Mutational analysis of a minibinder against a clostridial metal-sensing repressor

The target is a metal-sensing transcriptional repressor from Clostridia, and the sequence used may cover only one domain. The binding site is a largely helical surface near its C-terminus, where exposed leucines, isoleucines and valines lie among charged residues. All structures and outcomes described here are computed predictions, not experimental measurements.

Target sequence: MENNCCHRKKVRSQDELKKLTNRLSRIEGQIRGIRAMVEGDAYCIDVLMQVSAATSALSAFRRELLSEHIRTCVANDIKQGNTEKTEELVAALDRIIK

Starting binder sequence: SPAREHARRLRIAYLGAKAGLLAWLFVLLTDDPQTPELQRIYREGARRWAELARRFRAAARARDVPELQRVYEEAEEAFFRFLDRVRRAEQ

Folding the sequences together gives this model.
Amino acid sequence: MENNCCHRKKVRSQDELKKLTNRLSRIEGQIRGIRAMVEGDAYCIDVLMQVSAATSALSAFRRELLSEHIRTCVANDIKQGNTEKTEELVAALDRIIK
Amino acid sequence: SPAREHARRLRIAYLGAKAGLLAWLFVLLTDDPQTPELQRIYREGARRWAELARRFRAAARARDVPELQRVYEEAEEAFFRFLDRVRRAEQ
Repeated sequence: MENNCCHRKKVRSQDELKKLTNRLSRIEGQIRGIRAMVEGDAYCIDVLMQVSAATSALSAFRRELLSEHIRTCVANDIKQGNTEKTEELVAALDRIIK
Repeated sequence: SPAREHARRLRIAYLGAKAGLLAWLFVLLTDDPQTPELQRIYREGARRWAELARRFRAAARARDVPELQRVYEEAEEAFFRFLDRVRRAEQ
């Protein structure tokens, strides 16, 4: 039986899903705003500030997604005496970090 | 068998602690804190991470399952406390 939550459909509460999708909706709006600024020849520094804000918002989303993944996949593996999901996470992080 | 059970527990504790430390390291290396308050939080987090990483390596070399379990628990608590501090400072 495969217990790999990285490949499984996650079961999230409606509150958790809404928090994640609300963050993404805000980021989508930020990107559209940047595009409009560039198309309208906005001041370069103003555009750079908005890019920085969007980058920070993506970083926060990434932290939330990773923390949720740790709580669901790794903690469940430890409780169940399994290692498959934890091994996959370690391998993925090693690849990204190098 | 007792030897197989010890090896299983060792592998579980090792991988759990390693996953937590790598996840935290990923955040520390890839985020770019923009304010002095955030920079302080990340610097303090990096110090705590390095401390736990040293304990992790020593426990792994010694095949010390109880210490690996302690490192896992402390790393989880410290990482989530770090995330809470970052979240509050970003509001």

The 91-residue binder makes most of its contacts through helices 1 and 3. Each variant is compared with the parent sequence, the best design up to that point.

The first mutation evaluated is arginine 87 to alanine, in binder helix 3, and the variant is predicted to bind about as tightly as the parent sequence. The arginine forms a salt bridge with target Glu64 but also lies near the like-charged target Arg23, whereas alanine makes no stable contact. The lost attraction and the relieved repulsion may cancel. The mutation is not kept.

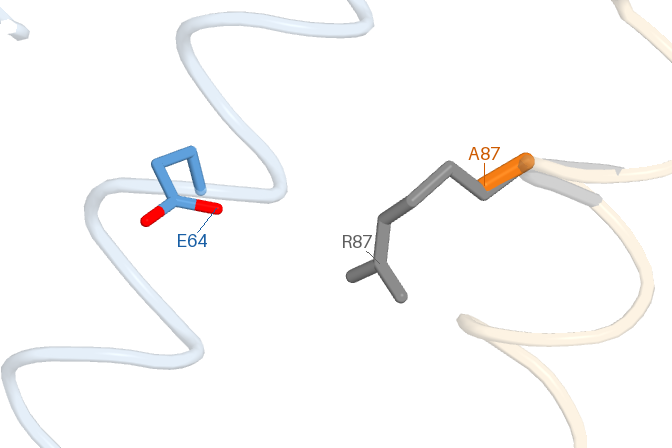
Arginine 87 to alanine near target Glu64, with the old side chain in gray, the new one in orange and target residues in blue. These views use one predicted model apiece and draw its polar contacts as dashes; a bond that most other predictions lack is treated as absent in the text.

For predicted binding, leucine 15 to arginine with alanine 23 to valine, both in helix 1, is very harmful. In the parent sequence, Leu15 rests against target Thr83 and Glu87, and Ala23 against target Leu66 and Ile70. The variant has no reliable modeled pose, so its contacts cannot be read. A branched valine may crowd the space that alanine fits, but the arginine could also be responsible. Both are discarded.

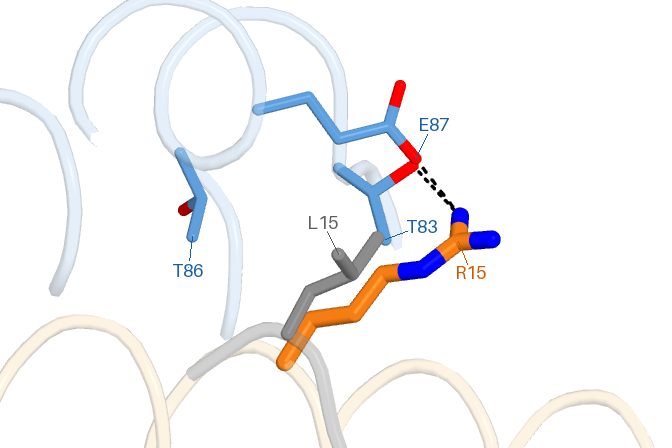
Leucine 15 to arginine, with target Thr83, Thr86 and Glu87.

The variant combining alanine 19 to glycine in helix 1 and tyrosine 72 to isoleucine in helix 3 is expected to bind more weakly. Glycine loses the faint contacts of Ala19 with target Ile70 and Val74, and isoleucine loses the packing of Tyr72 against target Ile78. Binder Phe79 gains contact with target Ile70, apparently without compensating. Either smaller residue could leave a gap, and glycine may also destabilize the helix. Neither is retained.

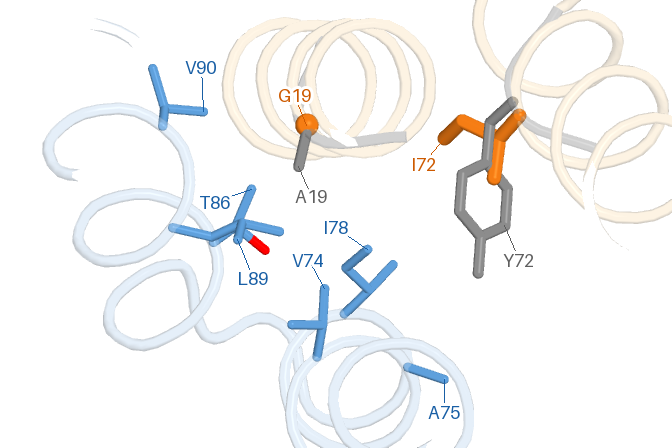
Alanine 19 to glycine and tyrosine 72 to isoleucine, with target Val74, Ala75, Ile78, Thr86, Leu89 and Val90.

The prediction for leucine 29 to lysine, in helix 1, is that it strengthens binding. Leucine only grazes target Ile97, while lysine lies firmly against it. The longer side chain probably offers its hydrocarbon portion to the isoleucine while leaving its charge in water. This variant becomes the parent sequence.

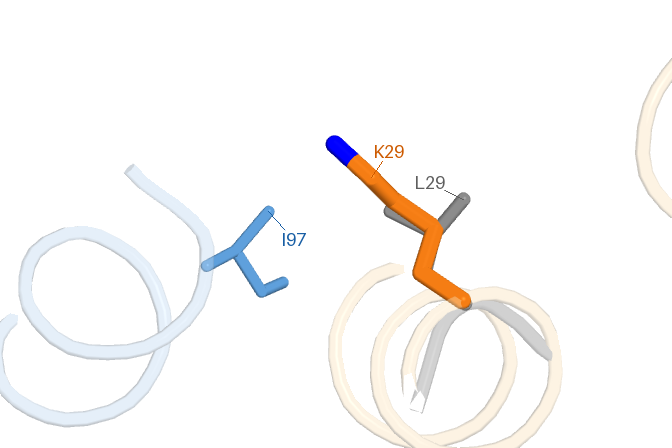
Leucine 29 to lysine beside target Ile97.

Modeled next is glycine 20 to leucine with phenylalanine 26 to tyrosine, both in helix 1, and the pair appears to enhance binding. Glycine has no stable contact, whereas Leu20 lightly touches target Ile70 and Val74. Tyr26 keeps the ring's contacts with target Arg62, Leu93, Ile96 and Ile97 but loses target Leu66, and binder Val86 now meets target Arg63. Leucine may add nonpolar surface and steady the helix, although the two effects are not separated. Both mutations are carried forward.

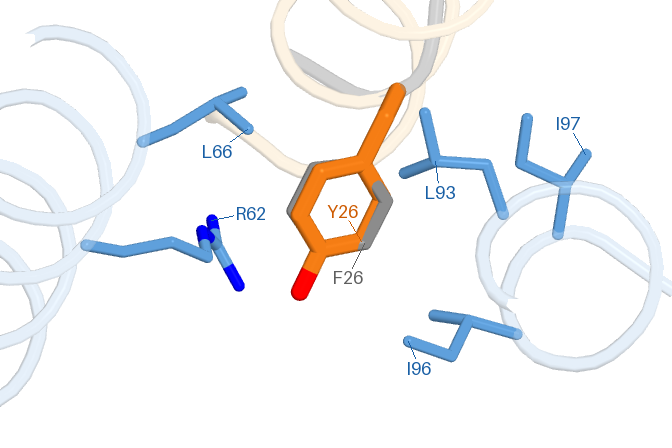
Phenylalanine 26 to tyrosine among target Arg62, Leu66, Leu93, Ile96 and Ile97.

With glutamate 76 to phenylalanine, in helix 3, the resulting design is a tighter predicted binder than the parent sequence. Glutamate makes no lasting contact, but the new ring sits against target Ile70. Covering this hydrophobic side chain plausibly outweighs the accompanying loss of contact between binder Val86 and target Arg63. The mutation joins the parent sequence.

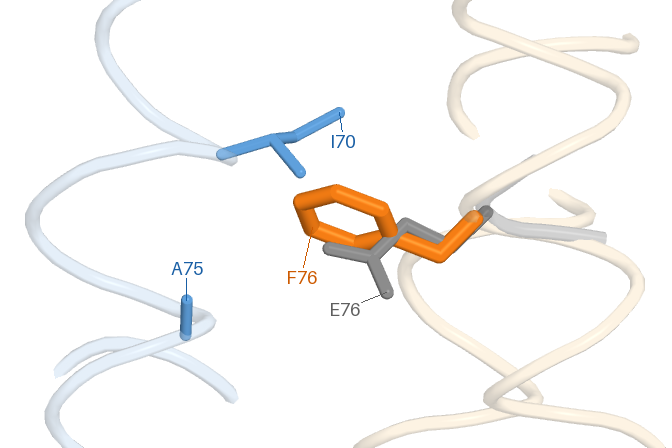
Glutamate 76 to phenylalanine, with target Ile70 and Ala75.

Alanine 46 to arginine, in helix 2, is inconsequential for predicted binding. Neither residue engages the target, so the added charge has no partner there. Binder Leu22 picks up a contact with target Ile97, with no evident benefit, and the parent sequence stands.

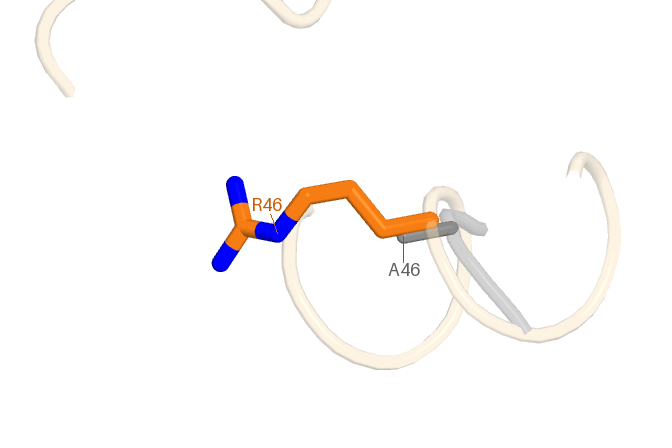
Alanine 46 to arginine, with no target residue close enough to be drawn.

All told, the variant with threonine 30 to serine in helix 1 and alanine 50 to arginine in helix 2 is computed to bind about the same. Thr30 hydrogen-bonds to target Arg62, and Ser30 keeps a link through a backbone hydrogen bond, which may suffice. Position 50 stays out of contact. Binder Leu22 and Val86 gain contacts with target Ile97 and Arg63, respectively. Neither mutation is adopted.

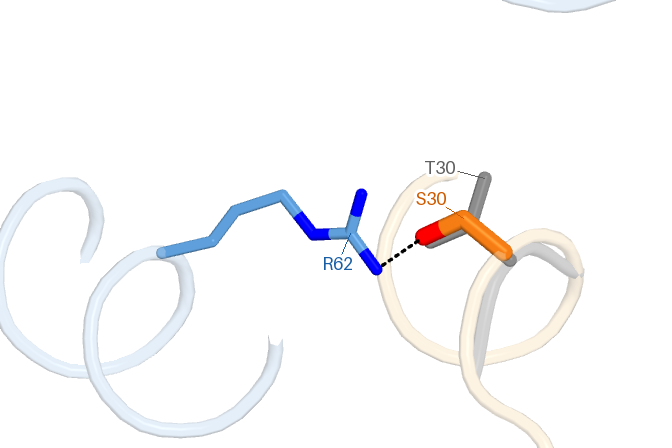
Threonine 30 to serine beside target Arg62.

The expectation for arginine 47 to glutamate, in helix 2, is that it leaves binding essentially unchanged. Neither side chain has a stable target contact, which probably explains why reversing the charge matters so little. Arg47 stays.

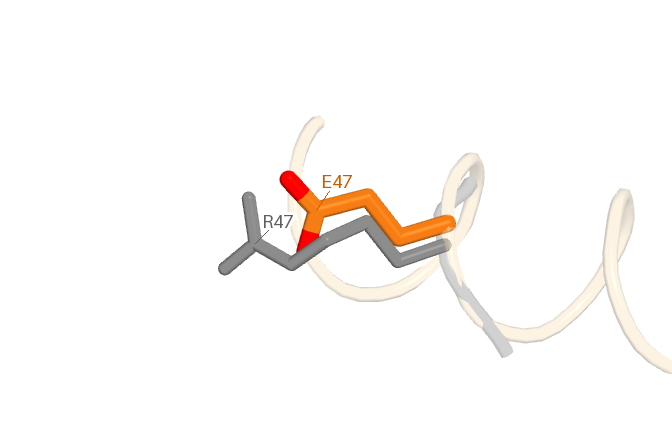
Arginine 47 to glutamate, with no target residue near enough to be shown.

When leucine 15 to asparagine is modeled in helix 1, binding appears unaffected. Leucine's packing against target Thr83 gives way to contact and a hydrogen bond with target Glu87. Binder Arg11 now lies against target Thr83, and binder Leu22 against target Ile97. This polar part of the site seems to accept either arrangement, and Leu15 is retained.

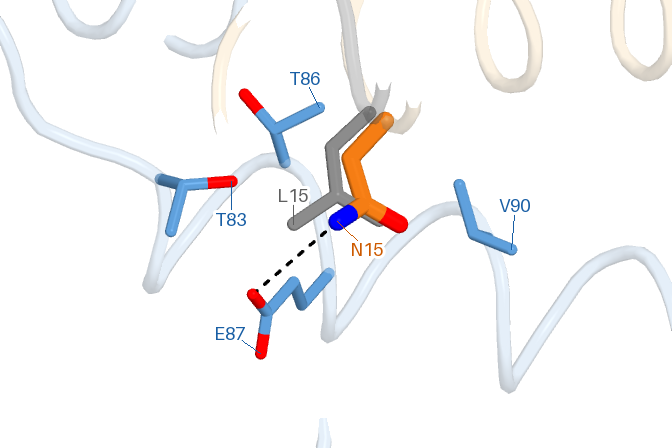
Leucine 15 to asparagine, with target Thr83, Thr86, Glu87 and Val90.

Leucine 15 to glutamine is evaluated with tyrosine 26 to phenylalanine, and the resulting binder is predicted to be about as tight as the parent sequence. Gln15 contacts target Glu87 in place of Thr83, while Phe26 meets the same target residues as tyrosine. The hydroxyl thus seems dispensable, hinting that Leu20 supplied the earlier paired gain, though the change at position 15 prevents a clean test. The parent sequence is unchanged.

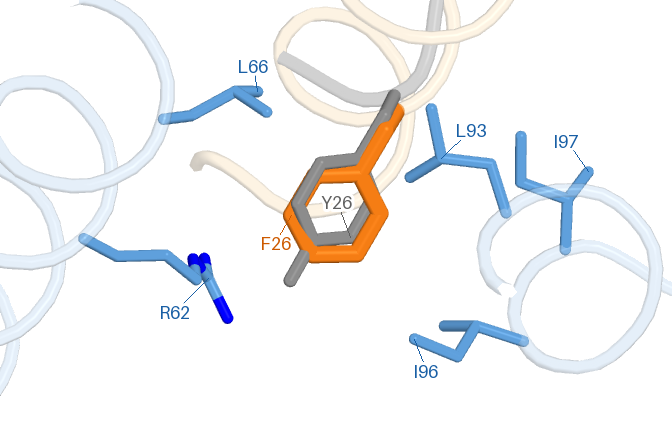
Tyrosine 26 to phenylalanine among target Arg62, Leu66, Leu93, Ile96 and Ile97.

For computed binding, glutamate 90 to serine, in helix 3, makes little difference. The salt bridge with target Arg63 shrinks to a marginal contact. Binder Tyr42 also loses its hydrogen bond to that arginine, while binder Val86 gains contact with it. The contacts do not readily explain why these losses cost so little. Glu90 is kept.

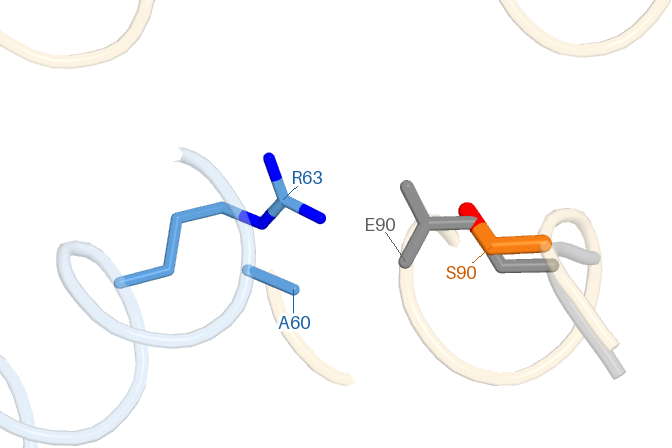
Glutamate 90 to serine, with target Ala60 and Arg63.

The variant carrying alanine 19 to aspartate in helix 1 and phenylalanine 79 to histidine in helix 3 is predicted to bind far more weakly. In the parent sequence, Ala19 lies just within reach of target Val74, Thr86, Leu89, Val90 and Leu93, and Phe79 rests on target Ile70. No dependable pose emerges for the variant. Burying a charge in these mostly nonpolar surroundings is probably costly, but the more polar ring at position 79 may contribute too. Both are rejected.

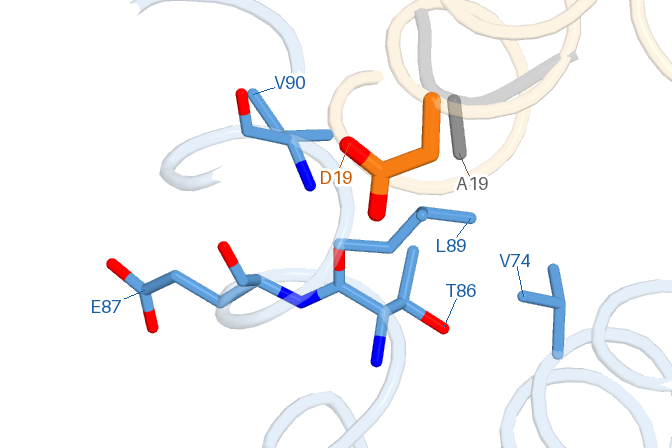
Alanine 19 to aspartate, laid onto the parent sequence's pose, with target Val74, Thr86, Glu87, Leu89 and Val90.

The prediction for lysine 18 to arginine, in helix 1, is that binding stays about level. Arginine keeps lysine's contact with target Val90 and adds a salt bridge with target Asp94. Competition from water may leave this ion pair worth little. The mutation is not carried forward.

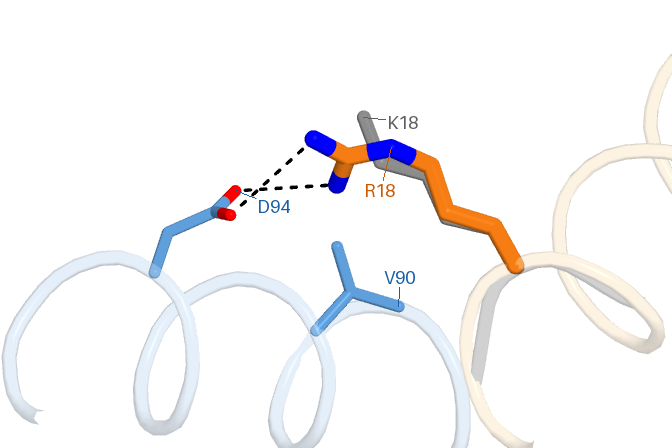
Lysine 18 to arginine, with target Val90 and Asp94.

Modeled in this case is leucine 22 to glutamine, in helix 1, and it appears to leave binding unaffected. Leucine lies against target Val90 and Leu93. Glutamine keeps the Leu93 contact, trades Val90 for target Ile97 and hydrogen-bonds to target Asp94, while binder Arg11 gains a hydrogen bond to target Thr83. The polar gains may offset the lost hydrophobic character. Leu22 remains.

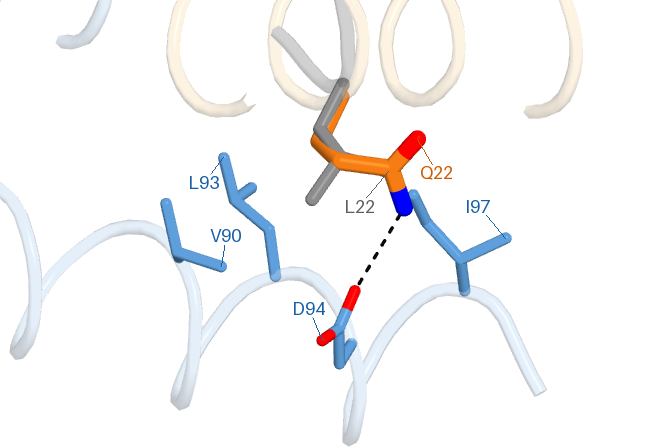
Leucine 22 to glutamine, with target Val90, Leu93, Asp94 and Ile97.

Lysine 29 to glutamine in helix 1 is evaluated with leucine 83 to aspartate in helix 3, and the result is a looser predicted binder than the parent sequence. Gln29 only brushes target Ile97, much as the original leucine does, although binder Leu22 gains contact there. Asp83 replaces leucine's packing against target Arg63 with a salt bridge. Lost packing at either position could explain the decline, and neither mutation is kept.

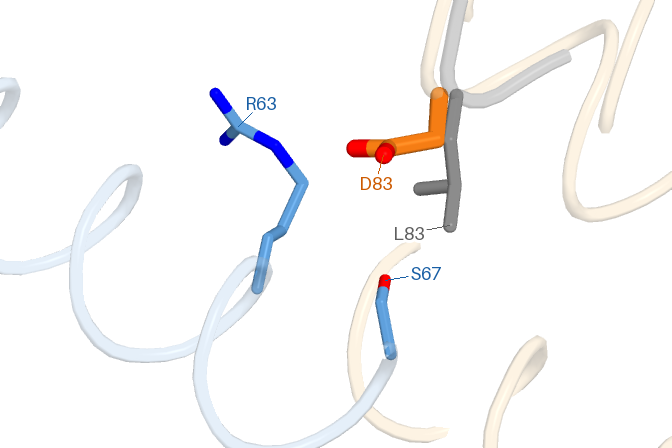
Leucine 83 to aspartate, with target Arg63 and Ser67.

The best design overall carries glycine 20 to leucine, phenylalanine 26 to tyrosine, leucine 29 to lysine and glutamate 76 to phenylalanine. It is predicted to bind far better than the starting design, and its interface is modeled with confidence.

Final binder sequence: SPAREHARRLRIAYLGAKALLLAWLYVLKTDDPQTPELQRIYREGARRWAELARRFRAAARARDVPELQRVYEEAFEAFFRFLDRVRRAEQ

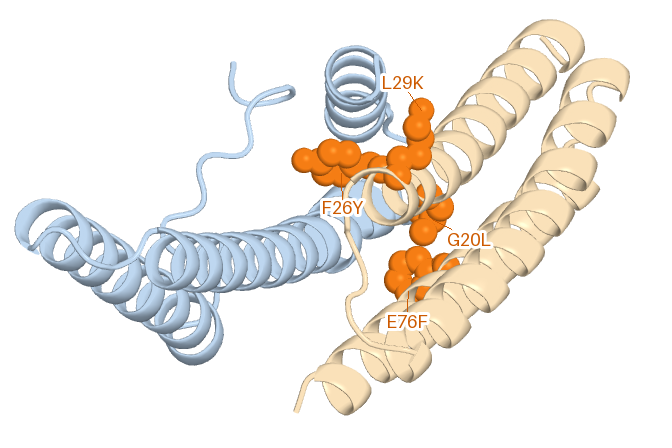
The final complex, with the target in pale blue, the binder in pale orange and side chains that differ from the start as orange spheres.

The predictions favor a binder that covers the target's exposed hydrophobic residues. Target Ile70 is met by binder Leu20, Phe76, Phe79 and Phe80, and target Ile78 by binder Ile12 and Tyr72. The patch around target Leu93, Ile96 and Ile97 suits either aromatic ring tried at binder position 26, with Leu25 and the long Lys29 side chain against Ile97. Binder Thr30, Asp31, Tyr42 and Glu90 supply polar partners for target Arg62 and Arg63, and binder Arg11 for target Glu87, although Glu90 appears replaceable.

Binder positions 15 and 22 accept leucine or the neutral amides tried, while new salt bridges and mutations at the outlying helix 2 positions bring no predicted gain. On the less certain evidence of paired mutations, the predictions favor keeping alanine at binder positions 19 and 23, aromatic rings at 72 and 79, and leucine at 83. They also favor avoiding arginine at 15 and, particularly, a charge at 19, where it would face the target's hydrophobic surface.